UbiE is a C-methyltransferase of ubiquinone and menaquinone biosynthesis, and our target is a version from Bacteroidota, possibly just one domain of it. The site is a mostly helical surface, joined by a short loop and a stretch of strand, where leucines lie among charged side chains.

Target sequence: MTDHFAHRAADWDQPSKIKMTDKFVEELLLNLNLKSDWKALEIGAGTGLVGLKLLPSLKAVVFEDTSPAMLEVLKSKLKGDELVELVQGEIFEYQKQDIDLVFSCMAFHHIPDLDKALSHLASVTKKNAYVVIGDLIEEDGSFHRFEPIPHKGFNLKALSGKFKTAGFEVKNAYIYDTLERERIEGKISAYEQFILIAQKI

The binder is a 118-residue nanobody, which starts as: QVQLVESGGGLVRPGGSLRLSCAASGSISSLIVVGWYRQAPGKQRELVARITSYGRTDYADSVKGRFTISRDNAKNAVYLQMNSLKPEDTAVYYCNAVRLGDYVLEYWGQGTQVTVSS

Computed backbone of the complex, before any changes:
């Protein structure tokens, strides 16, 4: 029986994925000055396209992902002297209240219960910590080829309201990019990406 | 490798204007964010303004409406137009650039003095 995780993880680092995640890193850096004494948590770290680029600017990064194949690729990119934790599982597996920065690119739409997730993020973050989410604006389900997913993207006003209810102040939220992808044979569709920057009160 | 050369600092009266320039050289094709920081005597260095490769900007609250950052891709240069200058703007101003490669890399200029005094 063939393990398909290795093939999906190996195919993840295509130029289009690198370009997409680089734009998220650019927008994060425009909105925040990273501090070398910050500990960060990445939700849905994947192969590390975002978090490994930020790691040299931070004290430490906790990489969370449910995919062992993705985390194995991420681990293979480490030199071995980095301050890193790998957490295989959902965000609830991390329970220390020591996070200065949470960031996530294209993973938040996979979290079924956002209210529980945001309450959890509030519990693991320090006062004045930042949370940065990059994800899809609401779409018709074609981005995942109509496969079942918890969310087909987000409405920014509604998501901002959930952050506020969970004890965060939304500092900025805007559309920063449009992905053009063929998710239906013969058709190029447009998918808007937003960034939301919140700060724990 | 990116090298940053600042110019345009000097002495100006309150209410006056000054234009800082930062010329970038070397491997500029991957510069993602370029900006200006300042450090007044006895204070920590603080962000003044930043501009991305796409032209999006961010400003410190203390300078919004008075300062404008811009980028000239043809000349590989970034500018800070400073209007309505106040004595509180007195500082050494540093050009900063961020390059995105395998990791985020940061570059700094040597700084240029801006003095706002009557």
């Amino acid at each position: 029986m063939t393990d398909h995780f290795a093939h999906r993880a190996a195919d993840w680092d295509q130029p289009s994925k690198i370009k997409m995640t680089d734009k998220f890193v650019e927008e994060l850096l425009l909105n925040l000055n990273l501090k070398s004494d910050w500990k960060a948590l990445e939700i849905g770290a994947g192969t590390g396209l975002v978090g490994l680029k930020l790691l040299p600017s931070l004290k430490a990064v906790v990489f969370e992902d449910t995919s062992p194949a993705m985390l194995e690729v991420l681990k293979s990119k480490l030199k071995g002297d980095e301050l890193v934790e790998l957490v295989q599982g959902e965000i609830f597996e991390y329970q220390k209240q020591d996070i200065d920065l949470v960031f996530s690119c294209m993973a938040f739409h996979h979290i079924p219960d956002l209210d529980k997730a945001l309450s959890h993020l509030a519990s693991v973050t320090k006062k004045n910590a930042y949370v940065v989410i990059g994800d899809l604006i609401e779409e018709d389900g074609s981005f995942h080829r109509f496969e079942p997913i918890p969310h087909k993207g987000f409405n920014l006003k509604a998501l901002s309201g959930k952050f506020k209810t969970a004890g965060f102040e939304v500092k900025n939220a805007y559309i920063y990019d449009t992905l053009e992808r063929e998710r239906i044979e013969g058709k190029i569709s447009a998918y808007e990406q937003f960034i939301l920057i919140a700060q724990k009160i | 490798q990116v090298q940053l050369v600042e110019s345009g600092g000097g002495l100006v009266r309150p209410g006056g204007s000054l234009r800082l320039s930062c010329a970038a050289s070397g491997s500029i094709s991957s510069l993602i964010v370029v900006g200006w920081y300042r450090q007044a005597p006895g204070k920590q260095r603080e962000l003044v303004a930043r501009i991305t490769s796409y032209g999006r900007t961010d400003y410190a609250d203390s300078v919004k409406g008075r300062f404008t950052i811009s980028r000239d891709n043809a000349k590989n240069a970034v500018y800070l137009q400073m209007n309505s200058l106040k004595p509180e703007d007195t500082a050494v101003y540093y050009c900063n650039a961020v390059r995105l490669g395998d990791y985020v890399l940061e570059y700094w200029g040597q700084g240029t003095q801006v003095t706002v005094s009557s």

Every structure and binding effect described here is a computed prediction, and none has been measured. Residues are numbered sequentially along each chain, without an antibody numbering scheme. A script chooses the replacements, and each variant is built on and compared with the best design so far, which I'll call the parent.

## Variant 1: D58N

If I had to sum up the prediction for D58N in a word, it'd be better. In the binder's CDR2, D58 rests against target L30. Asparagine keeps that contact and adds a hydrogen bond to the L30 backbone, plausibly because its amide can donate a hydrogen where a carboxylate cannot. Nearby, binder T52 and S53 gain contacts with target E26, and binder Y54 bonds to target E27, though binder Y103 leaves target L52. D58N is carried forward.

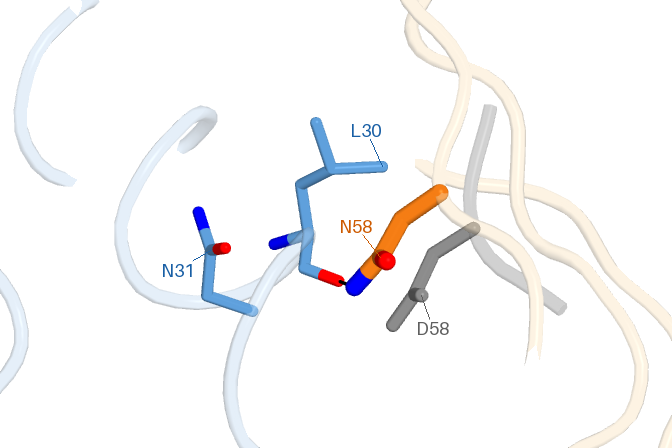
D58N beside target L30 and N31, with the old side chain in gray, the new one in orange and target residues in blue. In every panel, a dashed line is a polar contact in that particular model; only those that persist from model to model count as bonds in the text.

## Variant 2: Y103T

The binder with Y103T is a weaker predicted hit than the parent. This CDR3 tyrosine lies across target K53 and P56, whereas threonine reaches only P56. The small side chain probably cannot cover the surface that the ring does, so Y103 stays.

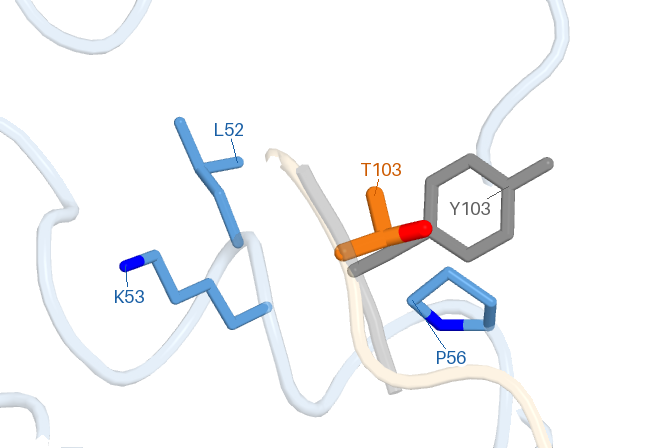
Y103T with target L52, K53 and P56.

## Variant 3: S30R

When introduced into this binder, S30R improves predicted binding. Neither serine nor arginine holds a steady target contact from this CDR1 position in this comparison, and binder L100 loses touch with target V25, so the contacts don't explain the gain. Longer-range attraction to the site's acidic residues is one possibility. The parent now carries S30R/D58N.

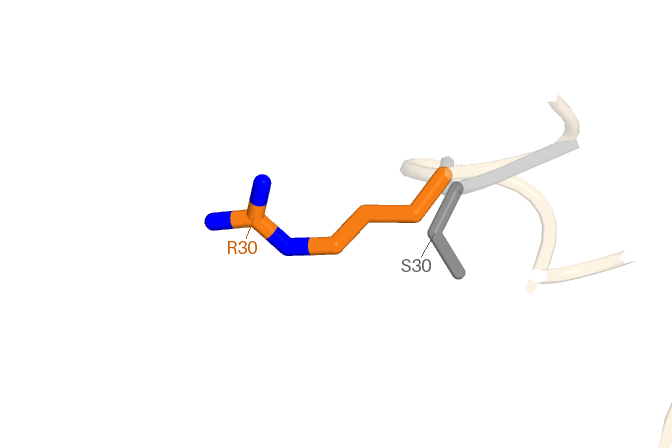
S30R, with no target residue near enough to be drawn.

## Variant 4: R50Y

Binding-wise, the R50Y variant is predicted to be severely impaired. From CDR2, R50 hydrogen-bonds to target N33 and to the backbone of target L29 and L32. Tyrosine trades those bonds for packing against target L30, and contacts shift across the interface: binder V33 moves from target L29 to L30, for example, and binder V104 finds target S57. A rigid ring seems a poor substitute for arginine's fan of hydrogen-bond donors, and the replacement is dropped.

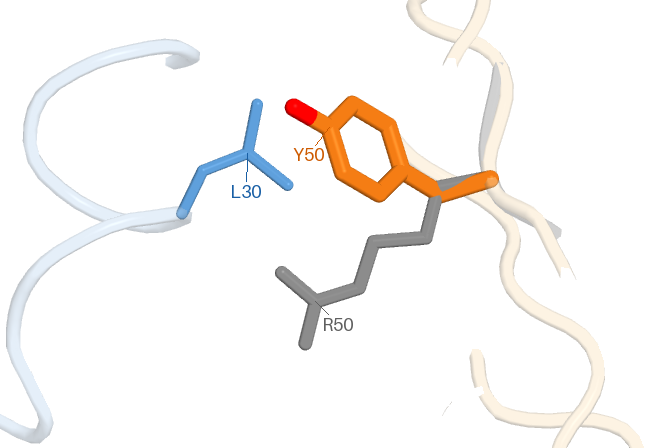
R50Y near target L30, with the old binder overlaid on the new pose.

## Variant 5: R50V

In a word, the computed verdict on R50V is worse. Valine also settles against target L30, but its side chain cannot make arginine's hydrogen bonds to target L29, L32 and N33. Binder V33 and Y37 lose contacts too. The penalty is milder than with tyrosine, perhaps because valine is easier to accommodate, but the parent keeps R50.

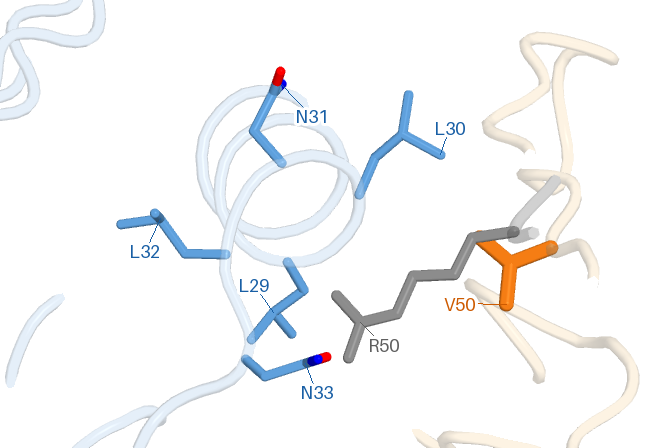
R50V alongside target residues L29 through N33.

## Variant 6: T57L

With T57L, the binder is a far weaker hit than the parent in the prediction. Both side chains only graze target L30, so the direct contact explains little. Elsewhere, binder V33, Y37 and Y54 come away from target E26, N33 and K23 respectively, while binder G101 gains a backbone hydrogen bond to target K53. Threonine may help hold CDR2 in shape, and it is retained.

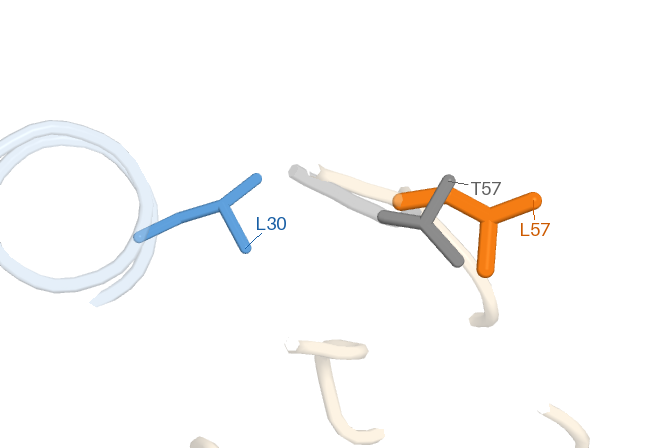
T57L and target L30.

## Variant 7: R56Q

Introducing R56Q sharply impairs modelled binding. This CDR2 arginine lies against target E27, L30, Y174 and Y176, forms a salt bridge with E27 and hydrogen-bonds to the backbone of Y176. Glutamine keeps only the L30 contact. Shorter and uncharged, it apparently cannot tie the target's helix and strand together in the same way, so R56 remains.

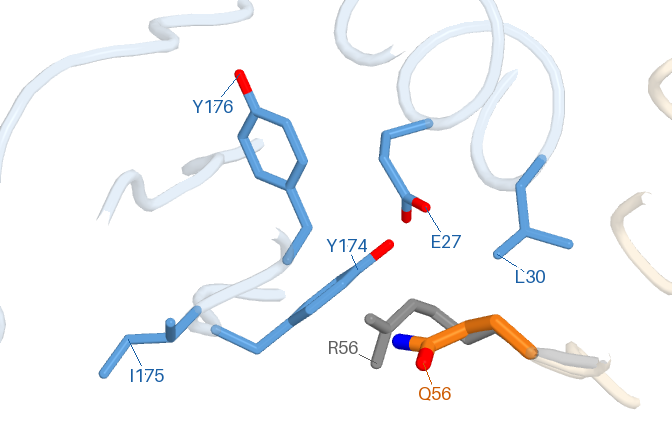
R56Q among target E27, L30, Y174, I175 and Y176.

## Variant 8: S53T

In terms of predicted binding, the S53T variant is impaired. Binder S53, in CDR2, hydrogen-bonds to target E26 through both its backbone and its side chain. Threonine does the same, leaving the loss unexplained by the contacts. Its extra methyl group might crowd the loop or strain those bonds. The parent keeps serine.

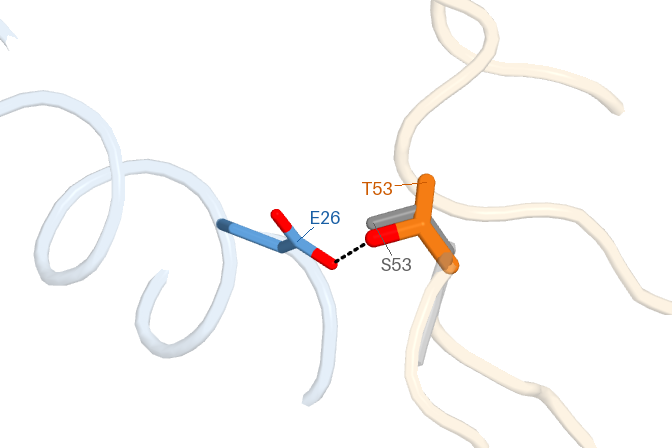
S53T next to target E26.

## Variant 9: R56F

Summing up the prediction for R56F takes two words: much worse. Phenylalanine preserves the packing against target E27, Y174 and Y176, but gives up the L30 contact, the E27 salt bridge and the bond to the Y176 backbone. Binder R30 also ends up near the like-charged target K53. Taken with R56Q, this suggests that arginine's charge and hydrogen bonding matter alongside its bulk. The parent is unchanged.

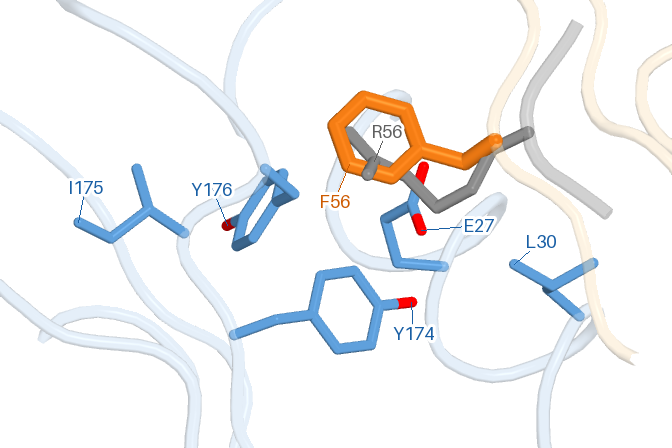
R56F with target E27, L30, Y174, I175 and Y176.

## Variant 10: Y54N

The binder carrying Y54N is expected to be a weaker hit than the parent. Y54 in CDR2 spreads over target K23, E26 and E27 and hydrogen-bonds to E27, while asparagine merely brushes the two glutamates. Charged side chains have hydrocarbon stems, and tyrosine likely suits them because it offers both a flat packing surface and a polar tip. Y54 stays.

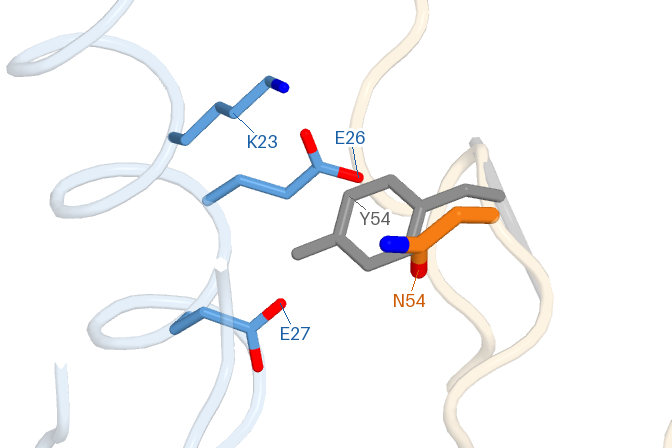
Y54N facing target K23, E26 and E27.

## Variant 11: S53P

Placed in this binder, S53P greatly impairs predicted binding. Proline has neither serine's hydroxyl nor a backbone NH, and the hydrogen bonds to target E26 disappear. Binder V33 and T52 also lose their hold on E26, and binder Y54 slips off target K23. The missing donors, perhaps along with a distorted loop, would account for a larger cost than threonine's. The replacement is discarded.

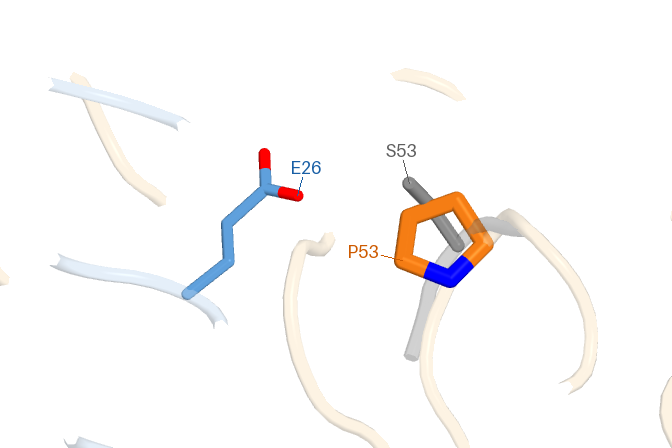
S53P and target E26.

## Variant 12: R50T

As for binding, the R50T variant is computed to be heavily impaired. The prediction cannot place this binder on the target with confidence, so there are no reliable new contacts to read. Threonine is presumably too short to reproduce arginine's bonds to target L29, L32 and N33, though that doesn't tell us why it fares worse than the similarly sized valine. R50 is kept.

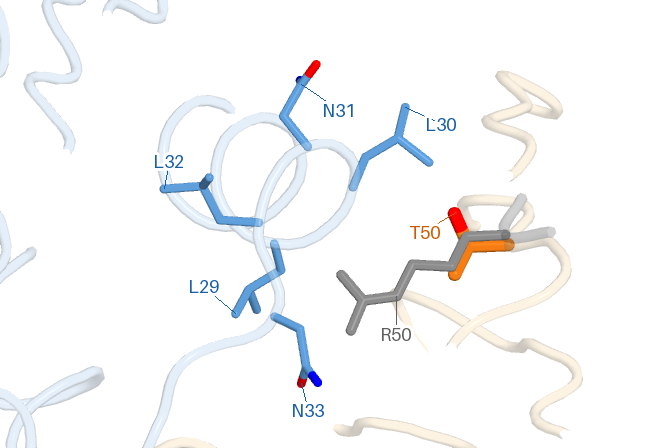
R50T with target residues L29 through N33.

## Variant 13: L100Q

My one word for the predicted effect of L100Q would be worse. L100, in CDR3, sits against target D22 and K53. Glutamine keeps both contacts, reaches target V25 and adds a hydrogen bond to D22, so the contacts alone would suggest a gain. One possible reason for the loss is that the new bond doesn't repay the cost of pulling an amide out of water. Leucine stays.

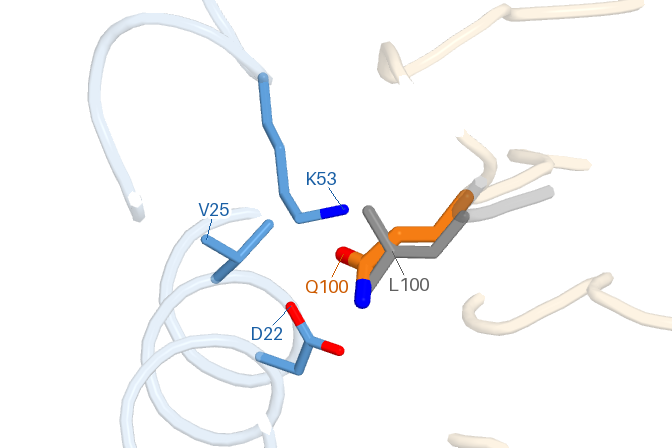
L100Q beside target D22, V25 and K53.

## Variant 14: I51L

The I51L binder is modelled as a much weaker hit than the parent. I51 in CDR2 has only a glancing contact with target L30, and leucine has no lasting one. The more telling changes may be indirect: binder R56 loses its bond to the target Y176 backbone and binder V33 leaves target E26, although binder G101 gains a bond to target K53. Moving the side chain's branch point could reposition the loop. I51 is retained.

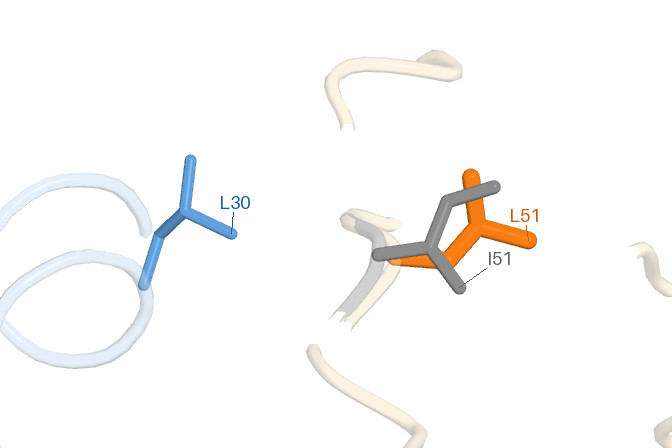
I51L near target L30.

## Variant 15: V98L

When introduced into the parent, V98L improves computed binding. Valine at this CDR3 position hardly reaches target L29, while leucine, one carbon longer, packs against it. No other contacts change, so the likely explanation is a snugger fit between two hydrophobic side chains. The parent becomes S30R/D58N/V98L.

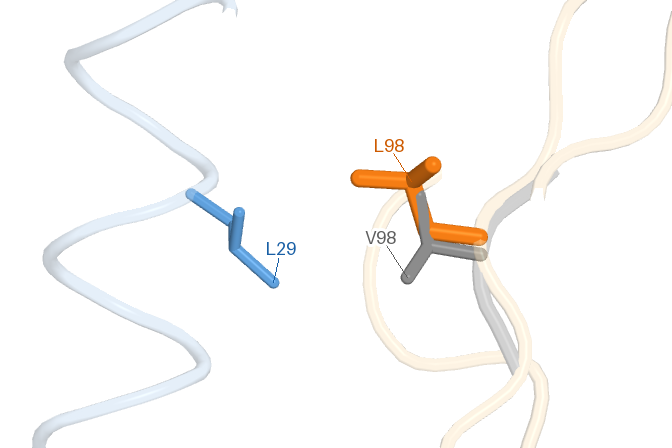
V98L and target L29.

## Variant 16: T52S

Binding-wise, the T52S variant is predicted to be essentially unchanged. Serine touches target E26 and L30 as threonine does, suggesting that the methyl group is dispensable at this CDR2 position. Binder Y54 and R56 give up some contact with target E27, without an evident net cost. With no clear gain, the parent keeps T52.

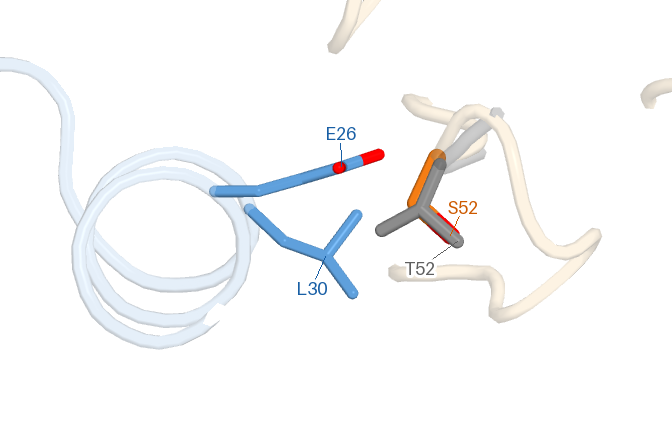
T52S with target E26 and L30.

## Variant 17: L100D

Put briefly, the prediction for L100D is much worse. Aspartate replaces leucine's packing with a salt bridge to target K53, but also brings its negative charge close to target D22. Repulsion and the lost nonpolar contact probably outweigh both the bridge and a new backbone bond from binder G101 to target K53. The replacement is not kept.

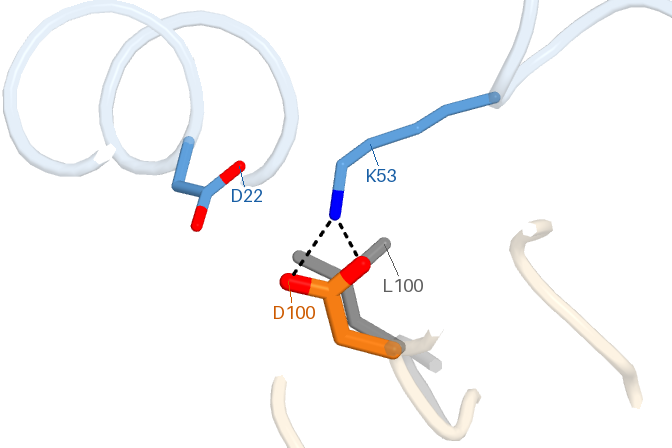
L100D with target D22 and K53.

## Variant 18: L100K

The binder with L100K is a far weaker predicted hit than the parent. Lysine forms a salt bridge with target D22 but loses leucine's packing against D22 and target K53. Binder R30, which pairs with D22 in the current parent, loses that bridge, so lysine may simply be taking over an existing partner while sacrificing the packing. L100 stays.

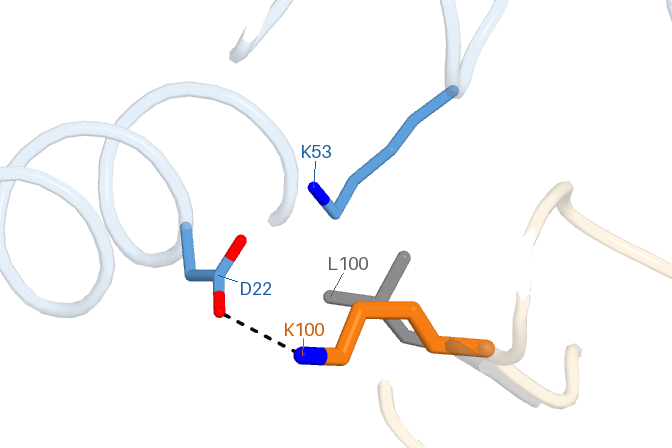
L100K with target D22 and K53.

## What this target wants

The best design overall is S30R/D58N/V98L. It is predicted to bind far better than the starting nanobody, and its interface is modelled with confidence.

Final sequence: QVQLVESGGGLVRPGGSLRLSCAASGSISRLIVVGWYRQAPGKQRELVARITSYGRTNYADSVKGRFTISRDNAKNAVYLQMNSLKPEDTAVYYCNALRLGDYVLEYWGQGTQVTVSS

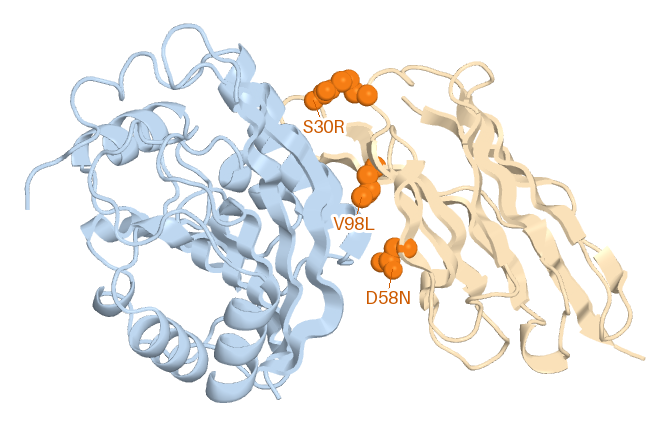
The whole final complex, with the target in pale blue, the binder in pale orange and the side chains of S30R/D58N/V98L as orange spheres.

The predictions favor a CDR2 that makes specific polar contacts around target L30. They prefer arginine at binder position 50, bonding to the backbone of target L29 and L32, and again at 56, linking target E27 to the strand at Y174 and Y176. Serine suits binder position 53, facing target E26, and tyrosine suits 54, covering target K23, E26 and E27. At binder position 58 they favor asparagine, which bonds to the target L30 backbone, while 52 accepts either threonine or serine.

In CDR3, the predictions favor hydrophobic and aromatic side chains with enough reach: leucine at 98 for target L29, leucine at 100 against target D22 and K53, and tyrosine at 103 across target K53 and P56. Arginine is preferred at position 30 in CDR1. It pairs with target D22 in the final model, although that bridge is not steady when the replacement first helps.

The changes to avoid, according to these predictions, are trading either CDR2 arginine for a neutral side chain, shrinking binder Y54 or Y103, putting threonine or proline in place of binder S53, and making binder position 100 polar or charged, even when that adds a bond. Binder I51 and T57 are also best left alone: they scarcely meet the target, yet leucine at either carries a large predicted cost.